An avidin/streptavidin family protein from Endozoicomonas poses a problem of mixed chemistry. At the site considered here, strands and loops set aromatic and aliphatic side chains among hydroxyls, amides and charges. A binder must cover the nonpolar surface without depriving the polar groups of hydrogen-bond partners.

Target sequence: MMKSFALSIATAFTLFTATSVIADTVANFTGTWINQRGSTLILEAADGHNLNGTFNTAVANTKSCIGKAVPLQGVHNGNAAAFSLSMESCGSPVTIALSGTLQVDENHQETLHTMDLVQWKGQESWKSKVIGTDTFVRAVK

Starting design, a helical minibinder of 66 residues: LLEEFEEVAKNNPEVYVYFAAIQEFSPISEEEIEEKLKEFLEKLKEEGENMSNEEKLDLMRSIFEQ

Computed backbone of the complex, before any changes:
Amino acid sequence: MMKSFALSIATAFTLFTATSVIADTVANFTGTWINQRGSTLILEAADGHNLNGTFNTAVANTKSCIGKAVPLQGVHNGNAAAFSLSMESCGSPVTIALSGTLQVDENHQETLHTMDLVQWKGQESWKSKVIGTDTFVRAVK
Amino acid sequence: LLEEFEEVAKNNPEVYVYFAAIQEFSPISEEEIEEKLKEFLEKLKEEGENMSNEEKLDLMRSIFEQ
């Protein structure tokens, strides 16, 4: 007789429904985000899984080489996002790829943590890169 | 110090891009970035007249990534 087996199946389904409904219904990337250096990331998550926006650096020591308000495009899925931008920096074509997650803490503070990859063509293209991280928080109104 | 760096980087765009990326994205502190930039510029004063643009980038990398 498989009474215990049937009960186990019902318990498993209940557990799945409880975990899926409340925590992750909306990860809202739309808005303005500021990283630990004051650089701003303006995102719009309008249709489907697409992201559009701009990145504006606050790092000002070489302003002539890095443009203000650089366009970006990418995707999101659940609380994960990946997006990139293309620019010229002092005559070098450069891409920056950012990939990370939006997380909400116990105080309802939203944080977008990214891993970042900057690449350009140099003499040896795989040497011409920087790997870093960012922590973006939602801008205060 | 930053004015001196801009003279070095004026004819070496890869050094500009590398340093801008370090400042924006590197996990090392601003104090450590400044110390490493000073080291880079001192080595260029000593040896820079004999270095290609690629060699200068390699020097900067060796300082900042080690």
């Amino acid at each position: 007789m498989m009474k215990s087996f049937a009960l186990s199946i019902a318990t498993a389904f209940t557990l799945f429904t409880a975990t899926s409904v409340i925590a992750d219904t909306v990860a809202n990337f739309t808005g303005t985000w500021i990283n630990q250096r004051g650089s701003t990331l303006i995102l719009e998550a309008a249709d489907g899984h697409n992201l559009n926006g701009t990145f504006n650096t606050a790092v000002a020591n070489t302003k002539s080489c890095i443009g203000k308000a650089v366009p970006l495009q990418g995707v999101h899925n659940g609380n994960a996002a990946a997006f990139s931008l293309s620019m010229e920096s002092c005559g070098s074509p450069v891409t920056i790829a950012l990939s990370g997650t939006l997380q909400v803490d116990e105080n309802h503070q939203e944080t977008l943590h990214t891993m970042d990859l900057v690449q350009w063509k140099g003499q040896e293209s795989w040497k011409s890169k920087v790997i870093g991280t960012d922590t973006f928080v939602r801008a205060v109104k | 110090l930053l004015e001196e760096f801009e003279e070095v980087a004026k004819n070496n765009p890869e050094v500009y891009v590398y340093f801008a990326a370090i400042q924006e994205f590197s996990p090392i502190s601003e104090e450590e970035i400044e110390e490493k930039l000073k080291e880079f510029l001192e080595k260029l004063k000593e040896e820079g007249e004999n270095m290609s643009n690629e060699e200068k980038l390699d020097l900067m990398r060796s300082i900042f990534e080690q």

All structures and binding outcomes here come from computed models of the complex, not from measurement. Each candidate is made from, and compared with, the best design so far, called the parent.

## Candidate 1: E14F+R61I

The E14F+R61I variant is predicted to be a weaker binder than the parent. Binder Glu14 hydrogen-bonds to target Trp120 and Ser128, and binder Arg61 to the backbone of target Lys127. Neither nonpolar replacement can supply such bonds, a plausible cause, although the variant cannot be placed reliably.

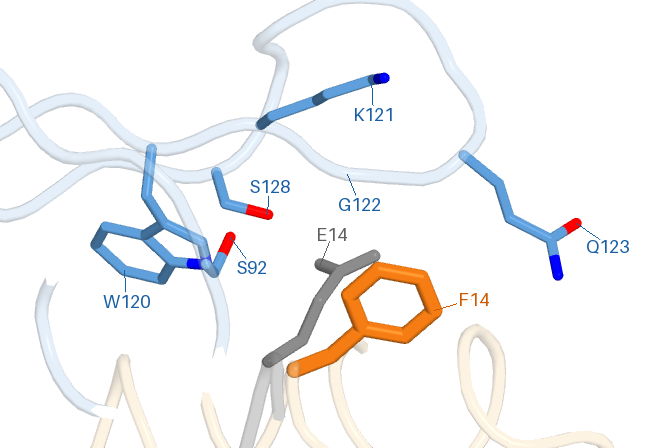
E14F near target Trp120 and Ser128, with the old side chain gray, the new one orange and target residues blue. The close-ups each come from a single predicted structure, whose polar contacts are dashed; the text counts only contacts that most of the models share.

## Candidate 2: E14Q+F25L

In the modelled complex, E14Q+F25L is an affinity-reducing change. The parent's Phe25 rests against target Ile96, Asp116 and Val118. Leucine offers these strand residues less surface, while glutamine removes the charge at binder position 14. With the new pose uncertain, either could be responsible.

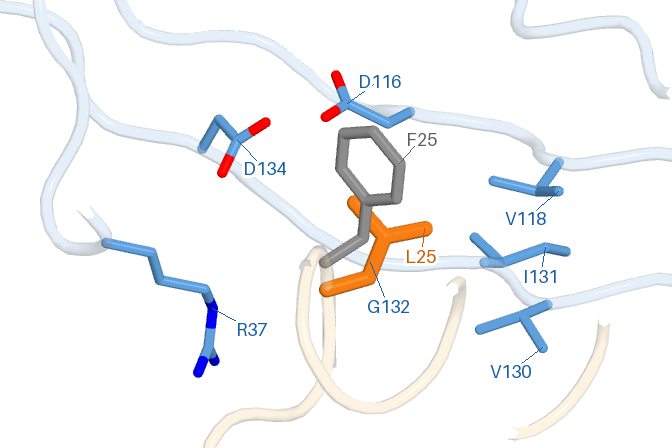
F25L beside target Asp116, Val118 and Val130.

## Candidate 3: E6R+E24N

Given E6R+E24N, the model expects diminished binding. Binder Glu6 only grazes the target, whereas Glu24 hydrogen-bonds to target Asn35, Ser39 and Thr57. The shorter, neutral asparagine may fail to span these partners, but no dependable structure confirms this.

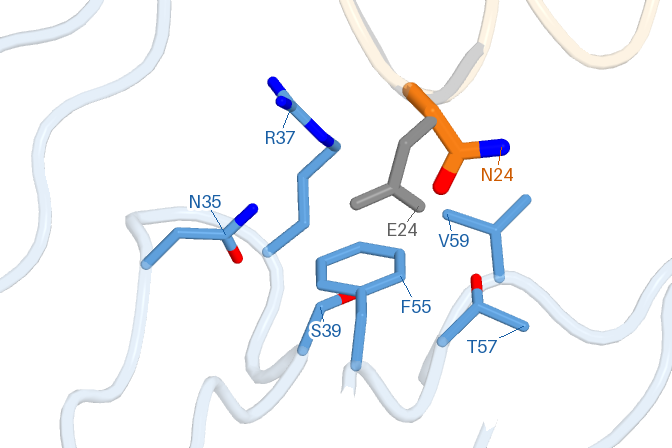
E24N laid onto the parent's pose, among target Asn35, Ser39 and Thr57.

## Candidate 4: F19L+A20V

Per the model, F19L+A20V probably impairs recognition of the target. Binder Phe19 lies against target Asn61, and binder Ala20 brushes target Thr62 and Ile66. The variant's placement is unresolved; losing the ring or putting a β-branched residue in a helix might each carry a cost.

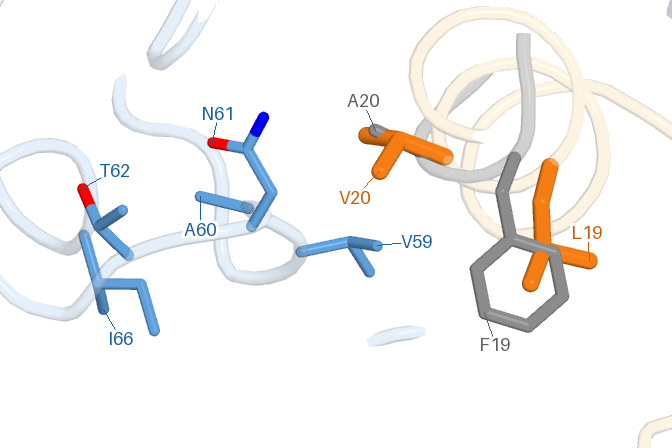
F19L+A20V near target Asn61, Thr62 and Ile66.

## Candidate 5: E14Y+F19T

For E14Y+F19T, the computed result is a loss of binding relative to the parent. The binder gives up both the carboxylate facing target Trp120 and Ser128 and the ring against target Asn61. What the replacements touch instead is uncertain.

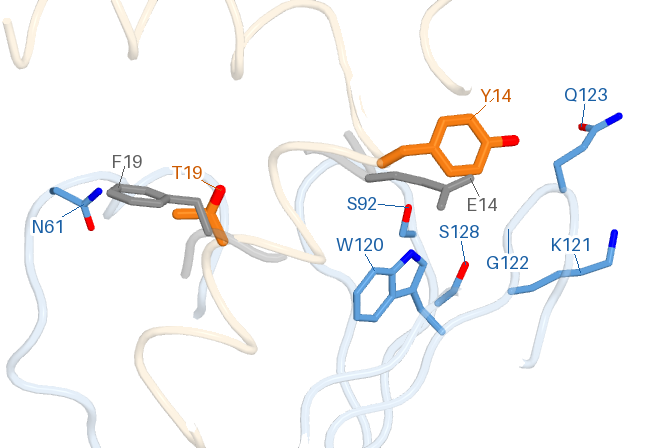
E14Y+F19T laid onto the parent's pose, with target Asn61, Trp120 and Ser128.

## Candidate 6: L2V+E14R

The L2V+E14R variant is predicted to bind more weakly than the parent. Valine shortens binder Leu2, which contacts target Asn61. Arginine puts a long, positive hydrogen-bond donor where an acceptor meets target Trp120, a likely mismatch, though no trustworthy pose emerges.

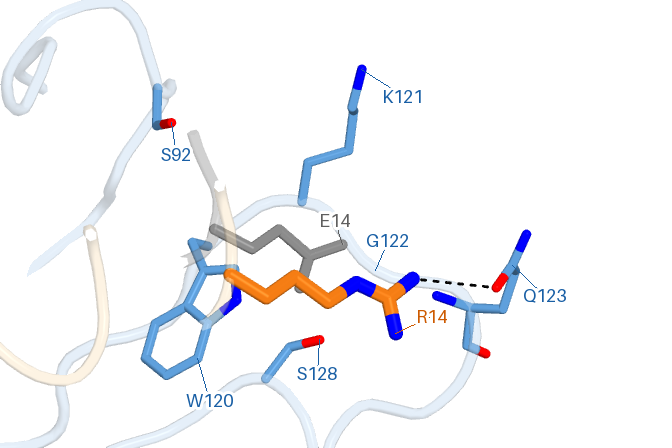
E14R near target Trp120, Lys121 and Ser128.

## Candidate 7: E14D+Y16Q

In the modelled complex, E14D+Y16Q is an affinity-enhancing change. Binder Asp14 keeps the hydrogen bond to target Trp120 and the packing against Gly122, and trades target Ser128 for the backbone of Gln123. Binder Tyr16 covers target Cys65 and Cys90; glutamine retains only Cys90. Elsewhere, binder Asp58 comes against target Lys127.

Unlike the earlier replacements at position 14, aspartate preserves the carboxylate, which may suit this target loop, but its effect is not isolated. Both replacements are carried forward.

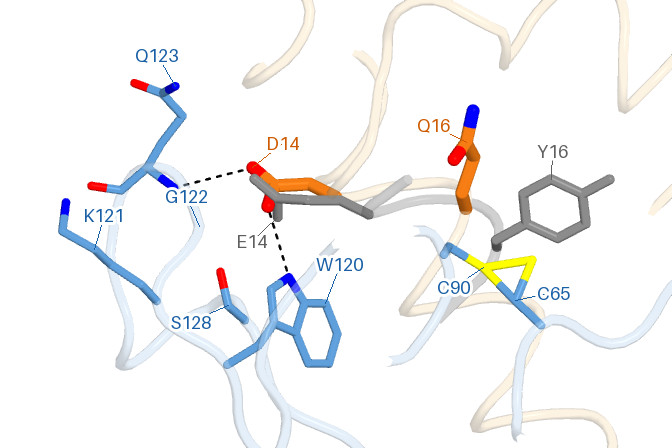
E14D+Y16Q with target Cys90, Trp120, Gly122 and Gln123.

## Candidate 8: V17E+R61V

Given V17E+R61V, the model expects greatly diminished binding. The parent's Val17 sits against target Ser89 and Trp120, and its Arg61 hydrogen-bonds to the backbone of target Lys127 and Lys129. The variant has no reliable pose, but burying a charge and forfeiting those bonds are both possible penalties.

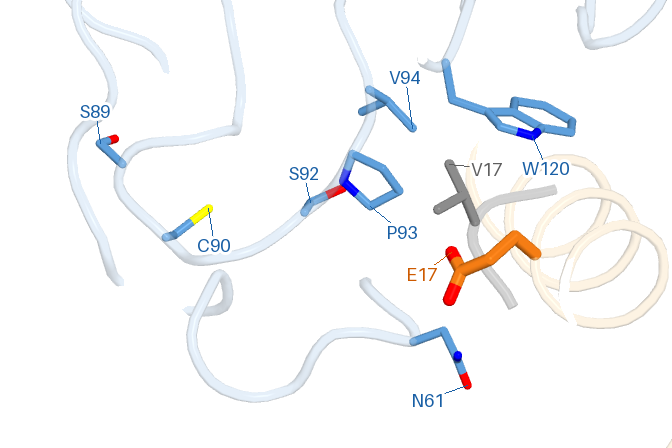
V17E among target Ser89, Ser92 and Trp120.

## Candidate 9: A20I+E65W

Per the model, A20I+E65W probably impairs recognition severely. Binder Ala20 now fits against target Cys65 and Ile66, while binder Glu65 scarcely reaches target Lys129. Crowding at position 20 would also fit the earlier valine result, but neither variant isolates it or yields a clear structure.

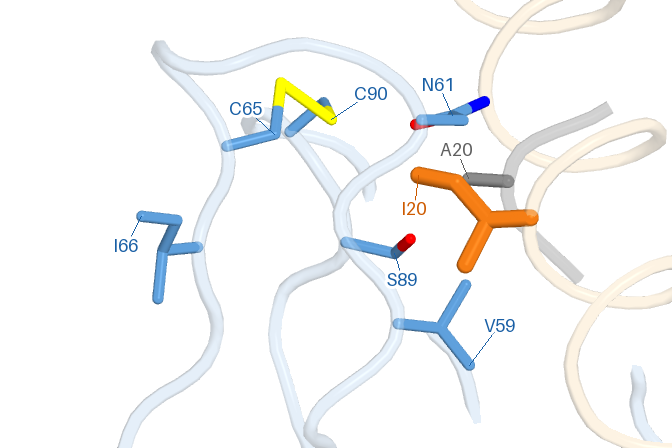
A20I beside target Cys65, Ile66 and Cys90.

## Candidate 10: A21Y+E24W

For A21Y+E24W, the computed result is a large loss of binding. Binder Ala21 faces target Val118 and Val130, and binder Glu24 hydrogen-bonds to target Ser39 while touching Phe55 and Ile66. The bulky rings may not fit these spaces, although their positions remain uncertain.

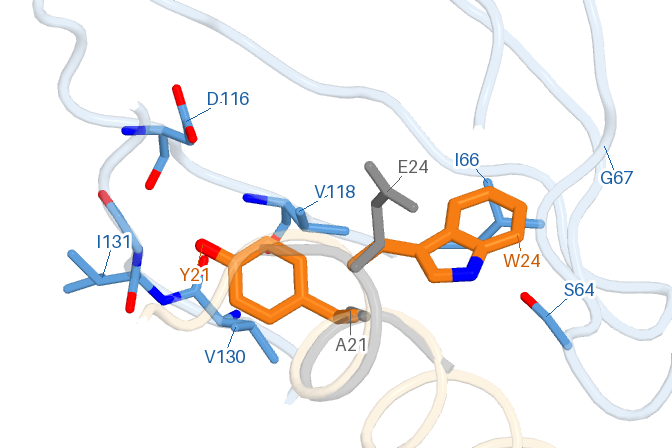
A21Y+E24W laid onto the parent's pose, near target Ile66, Val118 and Val130.

## Candidate 11: Q23L+L57F

The Q23L+L57F variant is predicted to be a stronger binder than the parent. Both original residues make only glancing contact in that parent. Binder Leu23 now meets target Thr62 and hydrogen-bonds through its own backbone to target Arg37. Binder Phe57 lies against target Trp120, Lys127 and Ser128, its broad ring presumably reaching surface that leucine cannot.

Binder Asp58 loses its packing against target Lys127, and binder Arg61 its bond to the backbone of target Lys129. Both replacements nevertheless pass into the new parent.

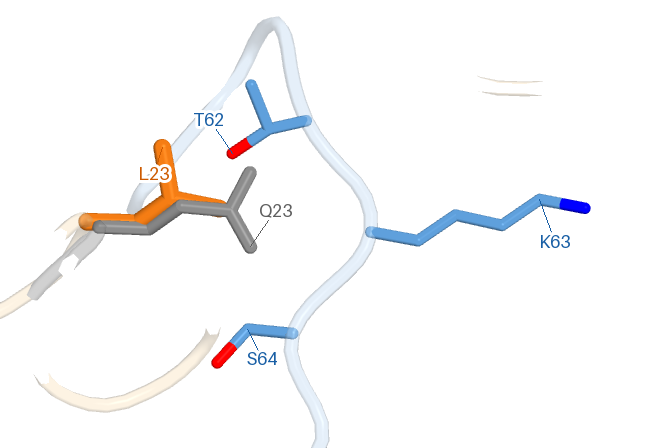
Q23L beside target Thr62, Lys63 and Ser64.

## Candidate 12: V17E+E24I

In the modelled complex, V17E+E24I reduces affinity. Binder Glu17 keeps valine's contact with target Trp120 and adds hydrogen bonds to Ser89 and Ser92. Binder position 24 shifts from target Val59 to Phe55 and Thr57, and binder Asp14 gains a bond to target Ser128. These contacts do not explain the loss; stripping water from Glu17 may cost more than its bonds repay.

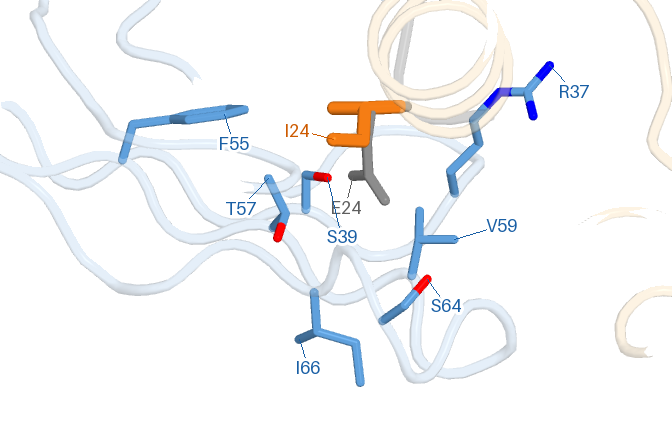
E24I near target Phe55, Thr57 and Val59.

## Candidate 13: L2A+F57L

Given L2A+F57L, the model expects diminished binding. Restoring leucine at binder position 57 reduces the packing against target Trp120, Lys127 and Ser128 to a faint touch on Ser128. Binder position 2 loses only a marginal contact with target Asn61, so the missing ring is the likelier cause.

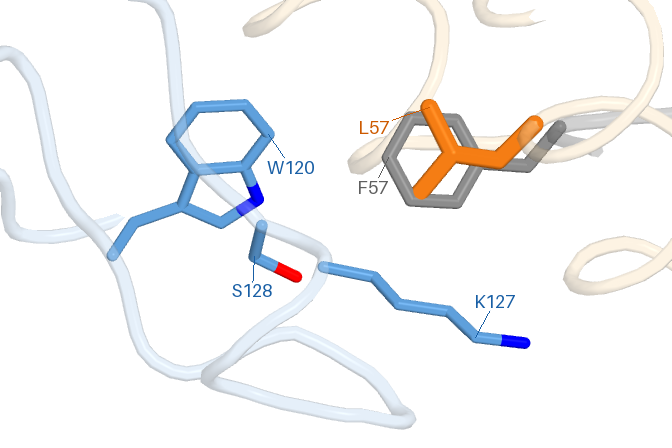
F57L with target Trp120, Lys127 and Ser128.

## Candidate 14: I22K+E24R

Per the model, I22K+E24R probably leaves recognition intact. Binder Lys22 contacts target Val130, as isoleucine does. Binder Arg24 keeps glutamate's contact with target Val59 and hydrogen-bonds to target Thr57, Ser89 and the backbone of Val59 and Cys65, while binder Phe57 slips off target Ser128. Such uncharged partners may accommodate either charge at position 24. The parent is retained.

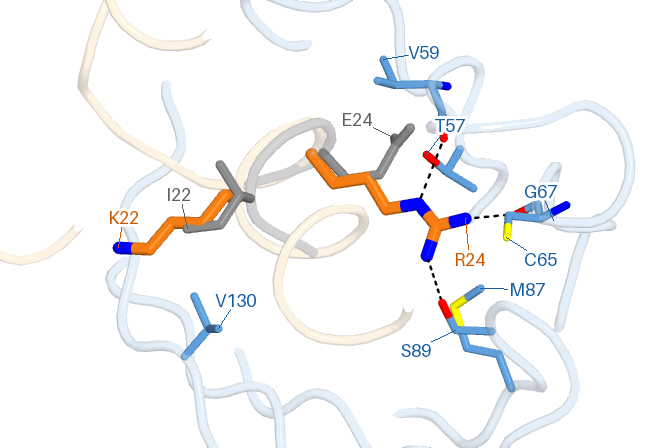
I22K+E24R with target Thr57, Val59, Ser89 and Val130.

## Candidate 15: A21G+I28L

For A21G+I28L, the computed result is a gain in binding over the parent. Binder Gly21 gives up alanine's packing against target Val118 and Val130, merely skimming the latter. In the binder's loop, where Ile28 has no lasting contact, the Leu28 backbone hydrogen-bonds to target Arg37. Binder Val17 also regains target Ser89.

Neither replacement adds packing directly, so a subtle reseating of the binder may be responsible. Both are kept.

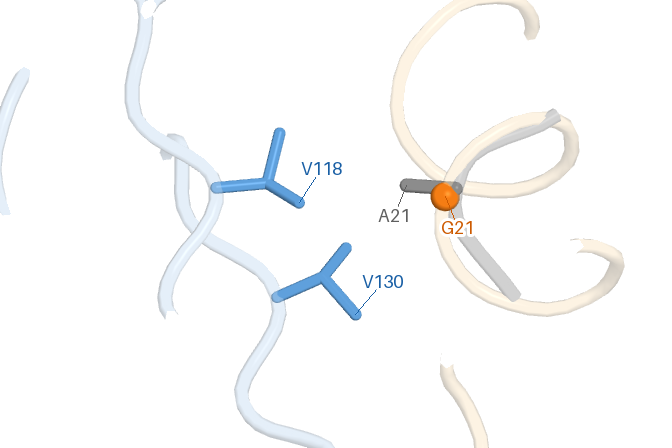
A21G opposite target Val118 and Val130.

## Candidate 16: S26Y+D58Q

The S26Y+D58Q variant is predicted to be a far weaker binder than the parent. The backbone of binder Ser26 hydrogen-bonds to target Arg37, and binder Asp58 forms a salt bridge with target Lys127. Tyrosine may disturb the loop, and glutamine cannot form the ion pair, but no credible pose distinguishes these explanations. Neither is kept.

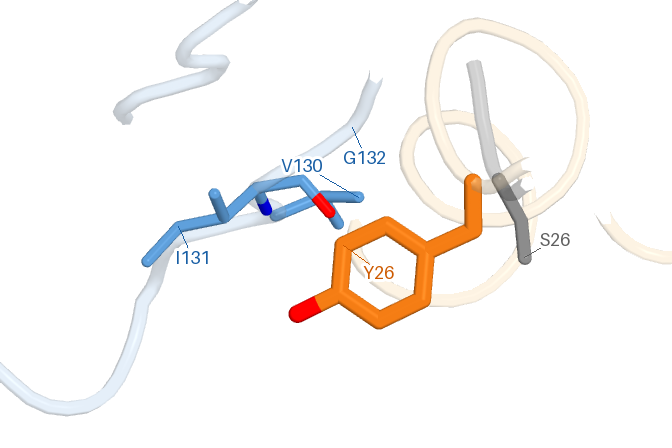
S26Y laid onto the parent's pose, near target Val130, Ile131 and Gly132.

## What the predictions favor

Candidate 15 is the best design overall. It carries E14D+Y16Q+A21G+Q23L+I28L+L57F, has a confidently modelled interface and is predicted to bind far better than the start.

Final sequence: LLEEFEEVAKNNPDVQVYFAGILEFSPLSEEEIEEKLKEFLEKLKEEGENMSNEEKFDLMRSIFEQ

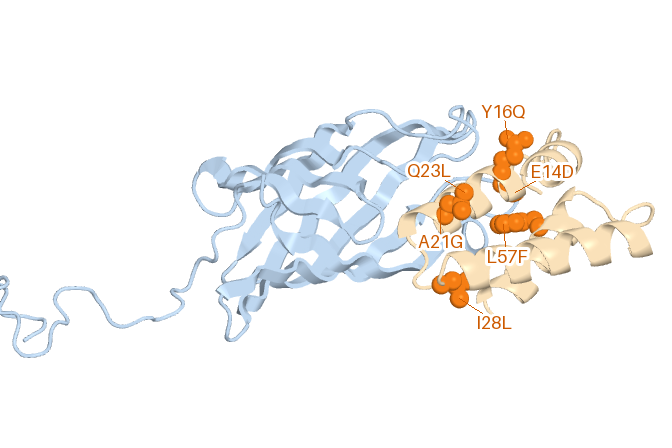
The final complex, with the target pale blue, the binder pale orange and side chains that differ from the start as orange spheres.

The binder's second helix carries most of the interface. There the predictions favor a carboxylate at position 14 and nonpolar packing from Val17 and Tyr18, all around target Trp120. They also favor a ring at binder position 25, covering target Phe55, Ile96 and Val118, and a long hydrogen-bonding side chain, glutamate or possibly arginine, at position 24. The binder's following loop offers its backbone to target Arg37. From the fourth helix, aromatic Phe57 joins the cluster on target Trp120, while acidic Glu54 and Asp58 pair with target Lys127.

Because replacements come in pairs, preferences at single positions remain inferences. The predictions argue against bulk at binder positions 20, 21 and 26, a negative charge at 17, loss of the acids at 14 and 58, and removal of the rings at 19, 25 and 57 or the arginine at 61.